The target is a SiaC family regulatory phosphoprotein domain-containing protein from Pseudomonadota.

Target sequence: MTDIYIPATSDTPEINFKFSSNTLSMSGEAYPENGVEFFRPILRQLQSHLTSLNGDAIEFNFQLTYFNSVSTKIFFSMFELLNEYAKAHPNCVLLNWHHDEDDDTILELGQDIQEDFTWIDFNAVVLA

Starting nanobody, numbered sequentially rather than by an antibody scheme: EVQLVESGGGLVQAGGSLRLSCVASGITLENTLMAWYRQPPGNERDWVATIFVSNTNPADSVKGRFTVSRDNAKNTLYLQMNSLEPEDTATYYCWDNLYLIWGQGTLVTVSS

All structures and binding outcomes here are computed, not measured.

## Mutant 1: L98->Y

Q: Does L98->Y, in the binder's CDR3, make it stickier to the target?

A: No, it is predicted to be less sticky. L98 rests against the target's helical residues L43 and R44, while the mutant has no reliable pose. Tyrosine's rigid ring may fit poorly where leucine sits. The starting sequence remains the best design so far.

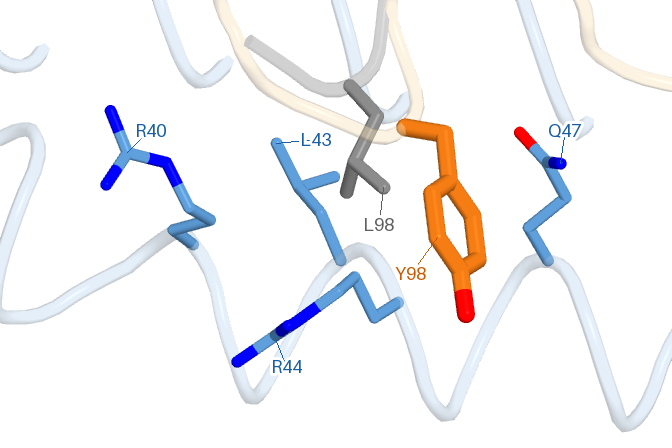
L98->Y near target R40, L43, R44 and Q47, with the old side chain gray, the new one orange and the target's residues blue. Throughout, dashed lines are the polar contacts of just the one model drawn; some don't hold up in repeat predictions, and the text doesn't count them.

## Mutant 2: L100->I

Q: Is binding lost with L100->I, also in CDR3?

A: No, predicted binding is preserved. L100 only grazes target V36, I74 and S77, whereas isoleucine settles against I74. Elsewhere, binder W95 gains contact with target E80, and binder N97 loses its hydrogen bond to the S77 side chain. These changes may cancel out, and the mutation is not kept.

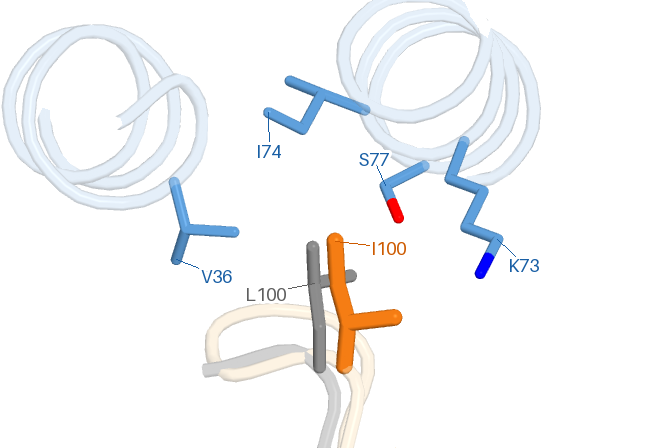
L100->I beside target V36, K73, I74 and S77.

## Mutant 3: L98->E

Q: Is L98->E an upgrade?

A: No, a predicted downgrade, with no dependable pose. Glutamate could in principle pair with the target's R44, but it gives up leucine's greasy surface next to L43, which probably matters more.

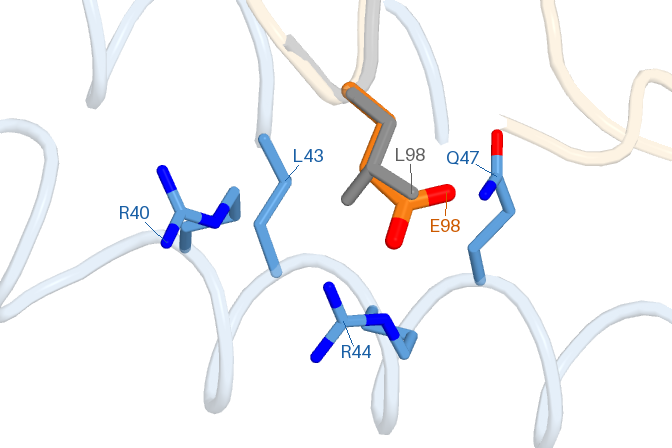
L98->E, overlaid on the earlier pose, with target R40, L43, R44 and Q47.

## Mutant 4: L33->I

Q: True or false: L33->I, in CDR1, makes the nanobody a weaker binder.

A: True, it is predicted to become weaker. L33 nestles against target E80, L81 and E84, and its backbone hydrogen-bonds to Q47. The mutant cannot be placed with confidence. Isoleucine is the same size but branches closer to the backbone, so shape seems to count here.

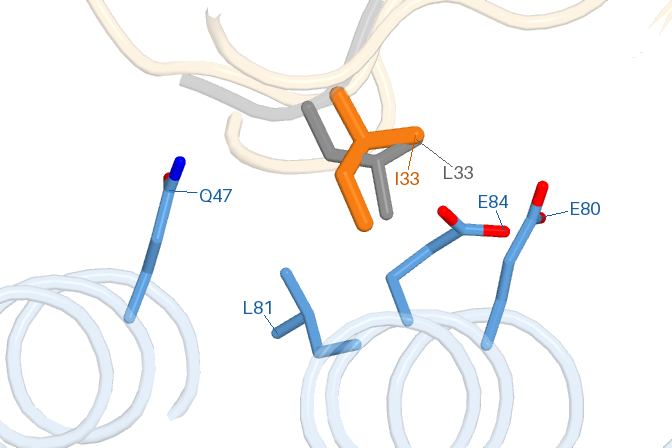
L33->I among target Q47, E80, L81 and E84.

## Mutant 5: T32->D and N97->L

Q: What do T32->D and N97->L together do to the interaction?

A: They loosen it in the prediction, leaving the pose uncertain. In CDR1, T32 touches target Q47, while N97 in CDR3 hydrogen-bonds to both the backbone and side chain of target S77. Leucine's side chain cannot make those bonds, though the new charge at 32 could also be responsible.

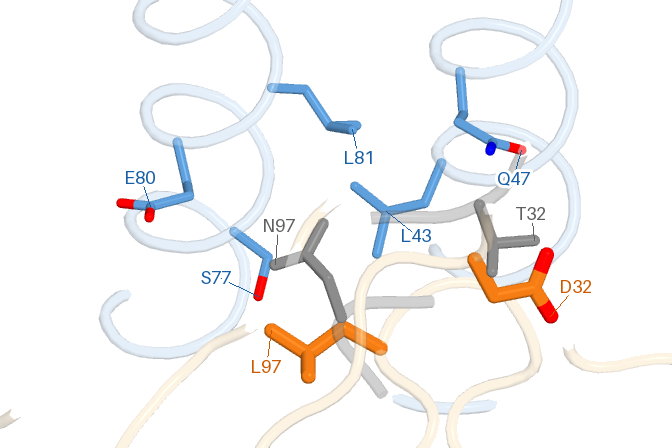
N97->L and T32->D with target L43, Q47, S77, E80 and L81.

## Mutant 6: L98->Y and L100->V

Q: Do L98->Y and L100->V make the binder stickier?

A: No, less sticky by prediction, and no convincing pose emerges. Tyrosine at 98, beside target L43 and R44, is already unfavorable alone. Shortening the lightly engaged L100 does not rescue it, and valine's own effect is unknown.

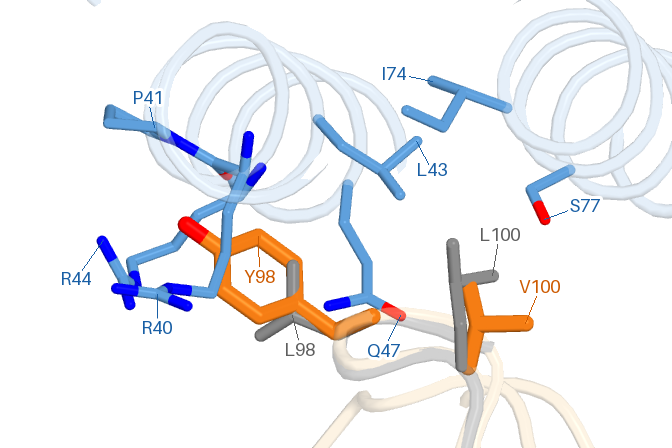
L98->Y and L100->V, overlaid on the earlier pose, near target R40, L43, R44, I74 and S77.

## Mutant 7: L98->W and Y99->N

Q: Is binding lost with L98->W and Y99->N?

A: Yes, predicted binding declines, with no trustworthy pose. Binder Y99 lies against target R40 and hydrogen-bonds to R44. Asparagine removes its ring, while tryptophan may crowd the neighboring spot at target L43. Either could explain the decline.

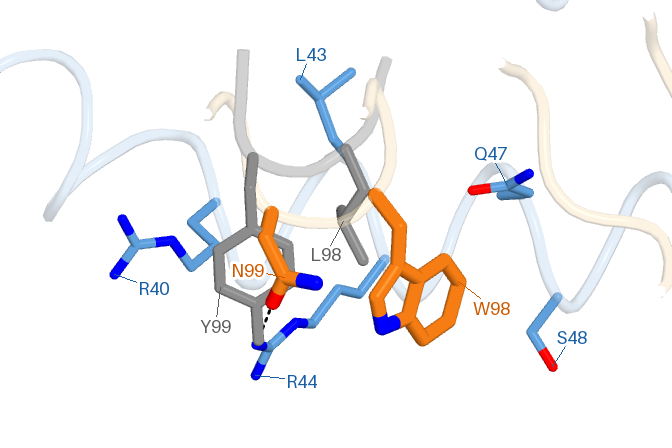
L98->W and Y99->N facing target R40, L43, R44 and Q47.

## Mutant 8: L100->T

Q: Is L100->T an upgrade?

A: No, a computed downgrade, and the pose becomes unreliable. L100's faint contacts hardly explain this. Since isoleucine is tolerated, the target's V36 and I74 may prefer a larger, nonpolar neighbor.

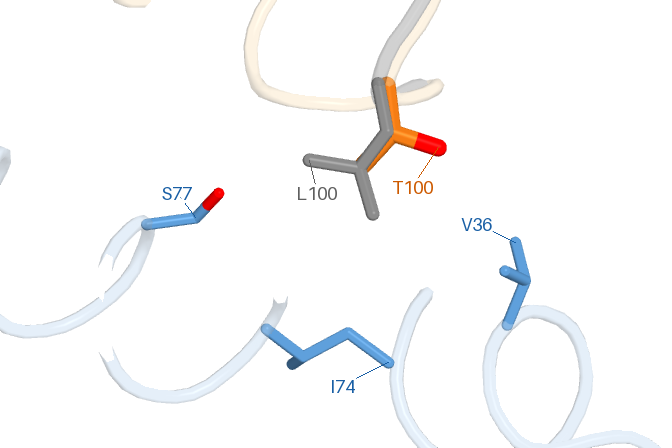
L100->T, overlaid on the earlier pose, beside target V36, I74 and S77.

## Mutant 9: L33->S and Y99->E

Q: True or false: L33->S with Y99->E makes a weaker binder.

A: True, it is expected to be weaker, and its placement is unresolved. Serine removes most of the side chain that meets target E80, L81 and E84. Glutamate offers the target's R40 and R44 an opposite charge but sacrifices the ring. The two effects cannot be separated.

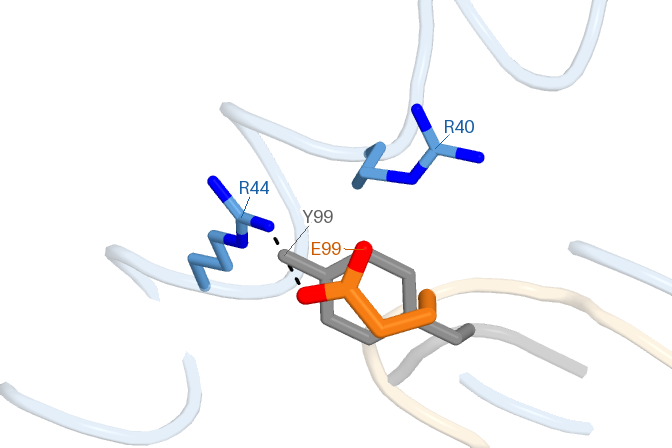
Y99->E near target R40 and R44.

## Mutant 10: Y99->W

Q: What does Y99->W do to the interaction?

A: It tightens the predicted interaction. Tyrosine's hydrogen bond to target R44 disappears, but W99 keeps the contact with R40 and adds a backbone-mediated hydrogen bond to it. A broad aromatic ring plausibly suits arginine's long chain and flat, charged tip. This becomes the best design so far.

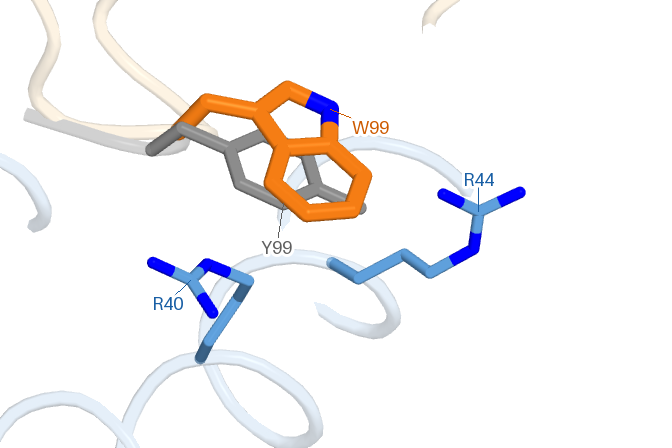
Y99->W alongside target R40 and R44.

## Mutant 11: T32->Q and L100->M

Q: Do T32->Q and L100->M make the best design so far stickier?

A: Yes, much stickier in the model. T32 merely touches target Q47, whereas the longer glutamine hydrogen-bonds to it. L100 now leans on target V36, and flexible methionine reaches both V36 and I74.

Binder N31 and L98 also pick up contacts with target T51 and R40, respectively, while binder F52 loses T51. Neither mutation is tested alone, so the credit goes to the pair. Both are carried forward with W99.

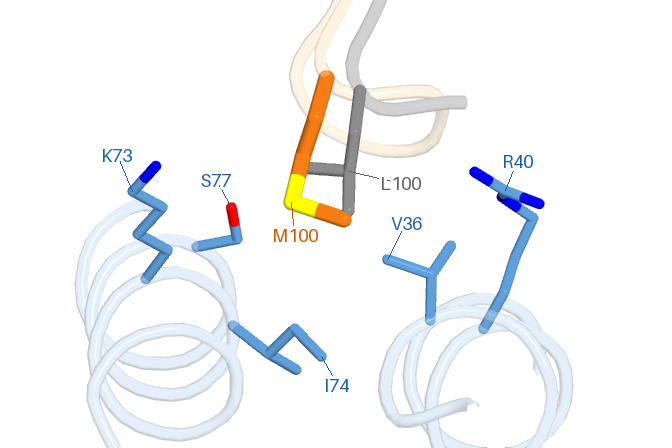
L100->M among target V36, R40, K73, I74 and S77.

## Mutant 12: Q32->K

Q: Is binding lost with Q32->K?

A: Yes, predicted binding declines sharply. Lysine still touches target Q47 but loses the hydrogen bond, and binder N97 loses contact with the side chain of target S77. This suggests that glutamine's neutral amide, which can both donate and accept hydrogen bonds, offers something length alone does not.

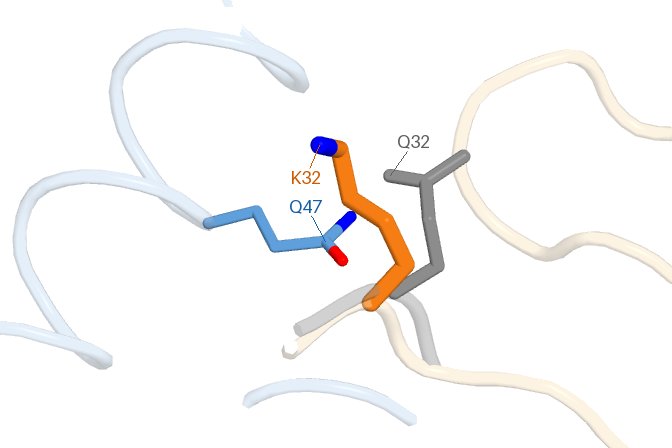
Q32->K next to target Q47.

## Mutant 13: F52->R

Q: Is F52->R, in CDR2, an upgrade?

A: No, a large predicted downgrade, without a credible pose. F52 sits against target Q47, L50, L81 and E84. Although E84 is acidic, the two leucines probably make this a poor home for a charge.

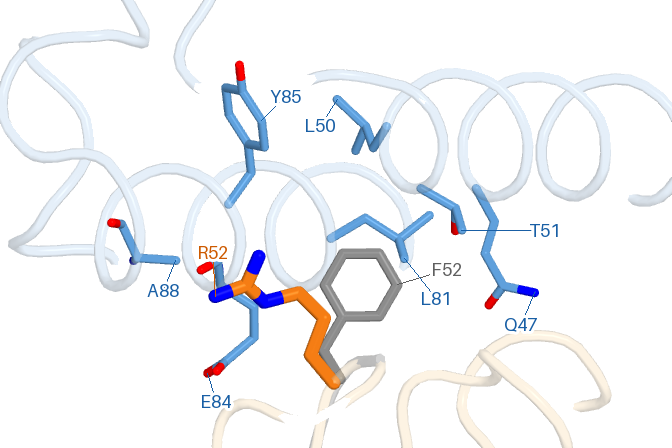
F52->R, overlaid on the earlier pose, with target Q47, L50, L81 and E84.

## Mutant 14: L33->F and F52->Y

Q: True or false: L33->F with F52->Y makes a weaker binder.

A: True, far weaker by prediction, and no pose is secure. Both original residues contact target L81 and E84. Extra bulk at 33 may crowd this shared patch, or tyrosine's hydroxyl may sit badly near the target's leucines.

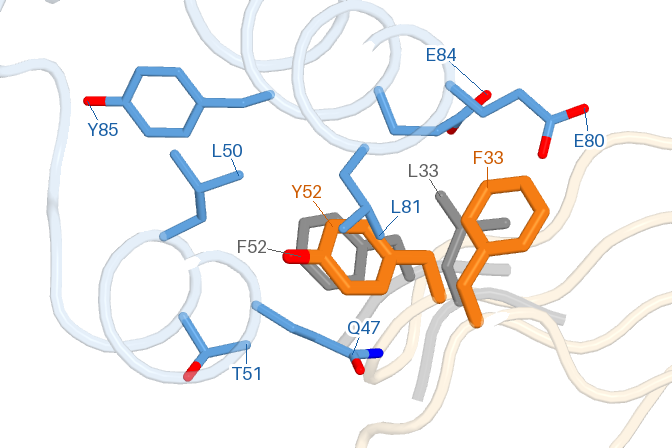
F52->Y and L33->F around target Q47, L50, E80, L81 and E84.

## Mutant 15: V53->A

Q: What does V53->A, in CDR2, do to the interaction?

A: It is predicted to tighten it. Valine presses against target T51, which alanine only brushes. No new contact explains the gain, though a smaller side chain may let the loop settle more comfortably. A53 joins Q32, W99 and M100 in the best design so far.

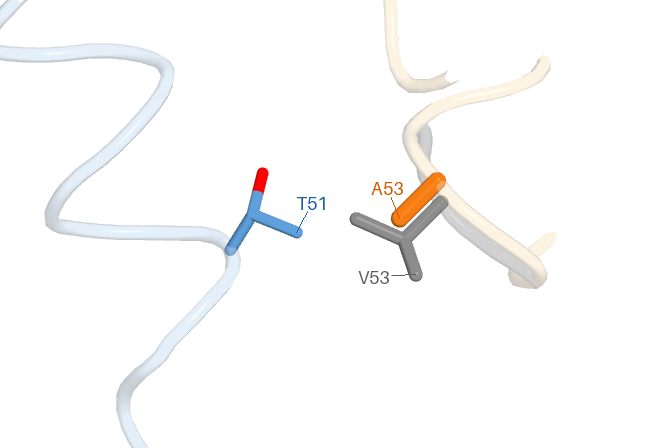
V53->A beside target T51.

## Mutant 16: N31->Y

Q: Does N31->Y, in CDR1, make the binder stickier?

A: No, it is modelled as far less sticky. Both asparagine and tyrosine touch target T51, so the contacts do not account for the drop. The bulky ring may be awkward here.

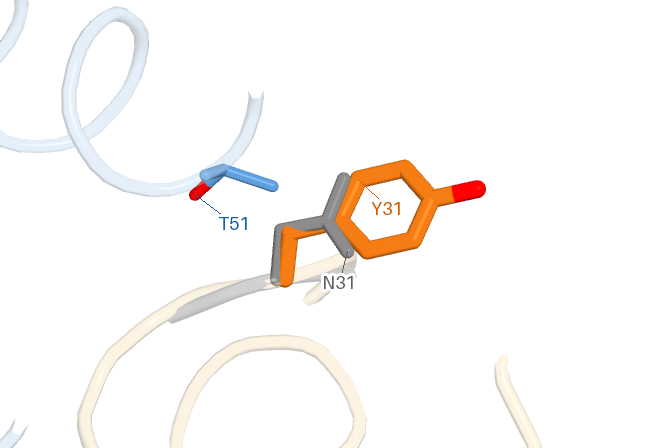
N31->Y beside target T51.

## Mutant 17: F52->R and L98->D

Q: Is binding lost with F52->R and L98->D?

A: Yes, computed binding falls steeply, and the binder adopts a different pose. Position 52 leaves the target's L50 and L81 to form a salt bridge with E37. Position 98 leaves target R40, L43 and R44 and only skims E37 and P41. The salt bridge apparently cannot replace the lost hydrophobic packing.

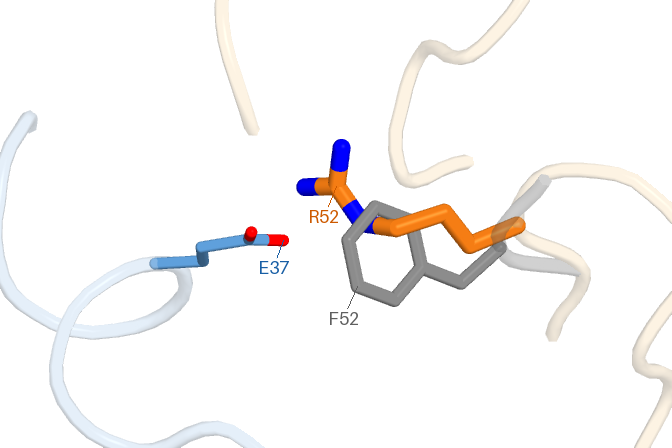
F52->R near target E37, with the old binder overlaid on the new pose.

## Mutant 18: L33->I and L98->A

Q: Is L33->I with L98->A an upgrade?

A: No, a major predicted downgrade, with no well-defined pose. Isoleucine at 33 is unfavorable alone in the starting design, and alanine likely forfeits most of L98's contact with target R40, L43 and R44. Their separate shares are unknown.

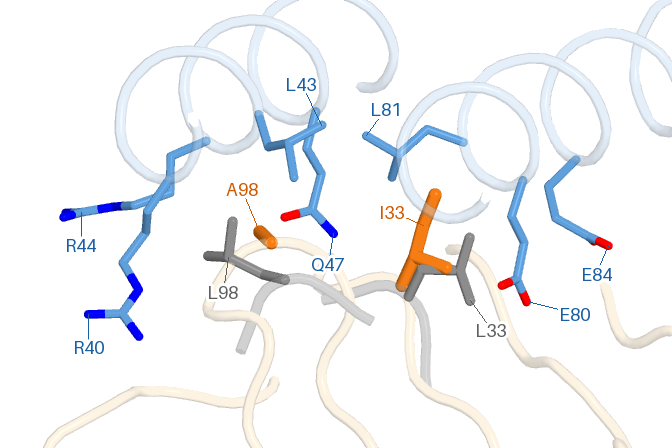
L33->I and L98->A with target R40, L43, R44, Q47, E80, L81 and E84.

## What this target wants

The best design overall is mutant 15, carrying T32->Q, V53->A, Y99->W and L100->M. It has a confidently modelled interface and is predicted to bind far better than the start.

Final sequence: EVQLVESGGGLVQAGGSLRLSCVASGITLENQLMAWYRQPPGNERDWVATIFASNTNPADSVKGRFTVSRDNAKNTLYLQMNSLEPEDTATYYCWDNLWMIWGQGTLVTVSS

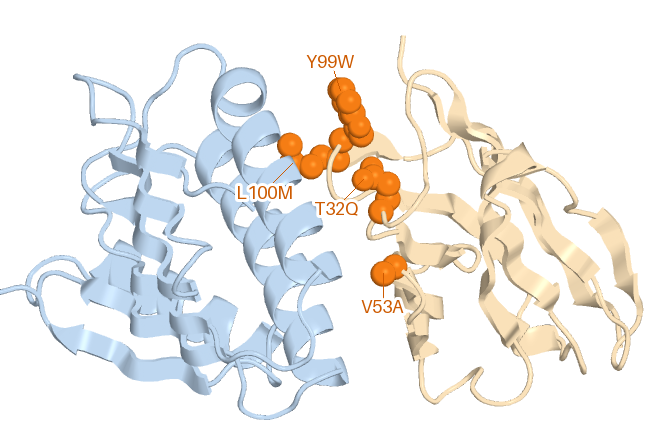
The final complex, with the target pale blue, the binder pale orange and side chains that differ from the start as orange spheres.

The predictions favor a well-fitted hydrophobic center against the target's helices: binder L33 and F52 around target L81, and binder L98 beside target L43. Every mutant that changes one of these fares worse. Along the rest of CDR3, they favor tryptophan at 99 against target R40, and a long nonpolar side chain at 100, such as methionine, reaching V36 and I74.

Neutral amides supply key hydrogen bonds in the model: binder Q32 to target Q47, and binder N97 to target S77. Binder T50 and N57 also engage target E84, but go untested. Near target T51, smaller residues are preferred, with alanine over valine at binder position 53 and asparagine over tyrosine at 31.

The predictions argue against lysine at 32, threonine at 100, and added bulk or altered branching in the hydrophobic center. They also discourage trading that center's packing for charge, even when an oppositely charged target residue lies close by.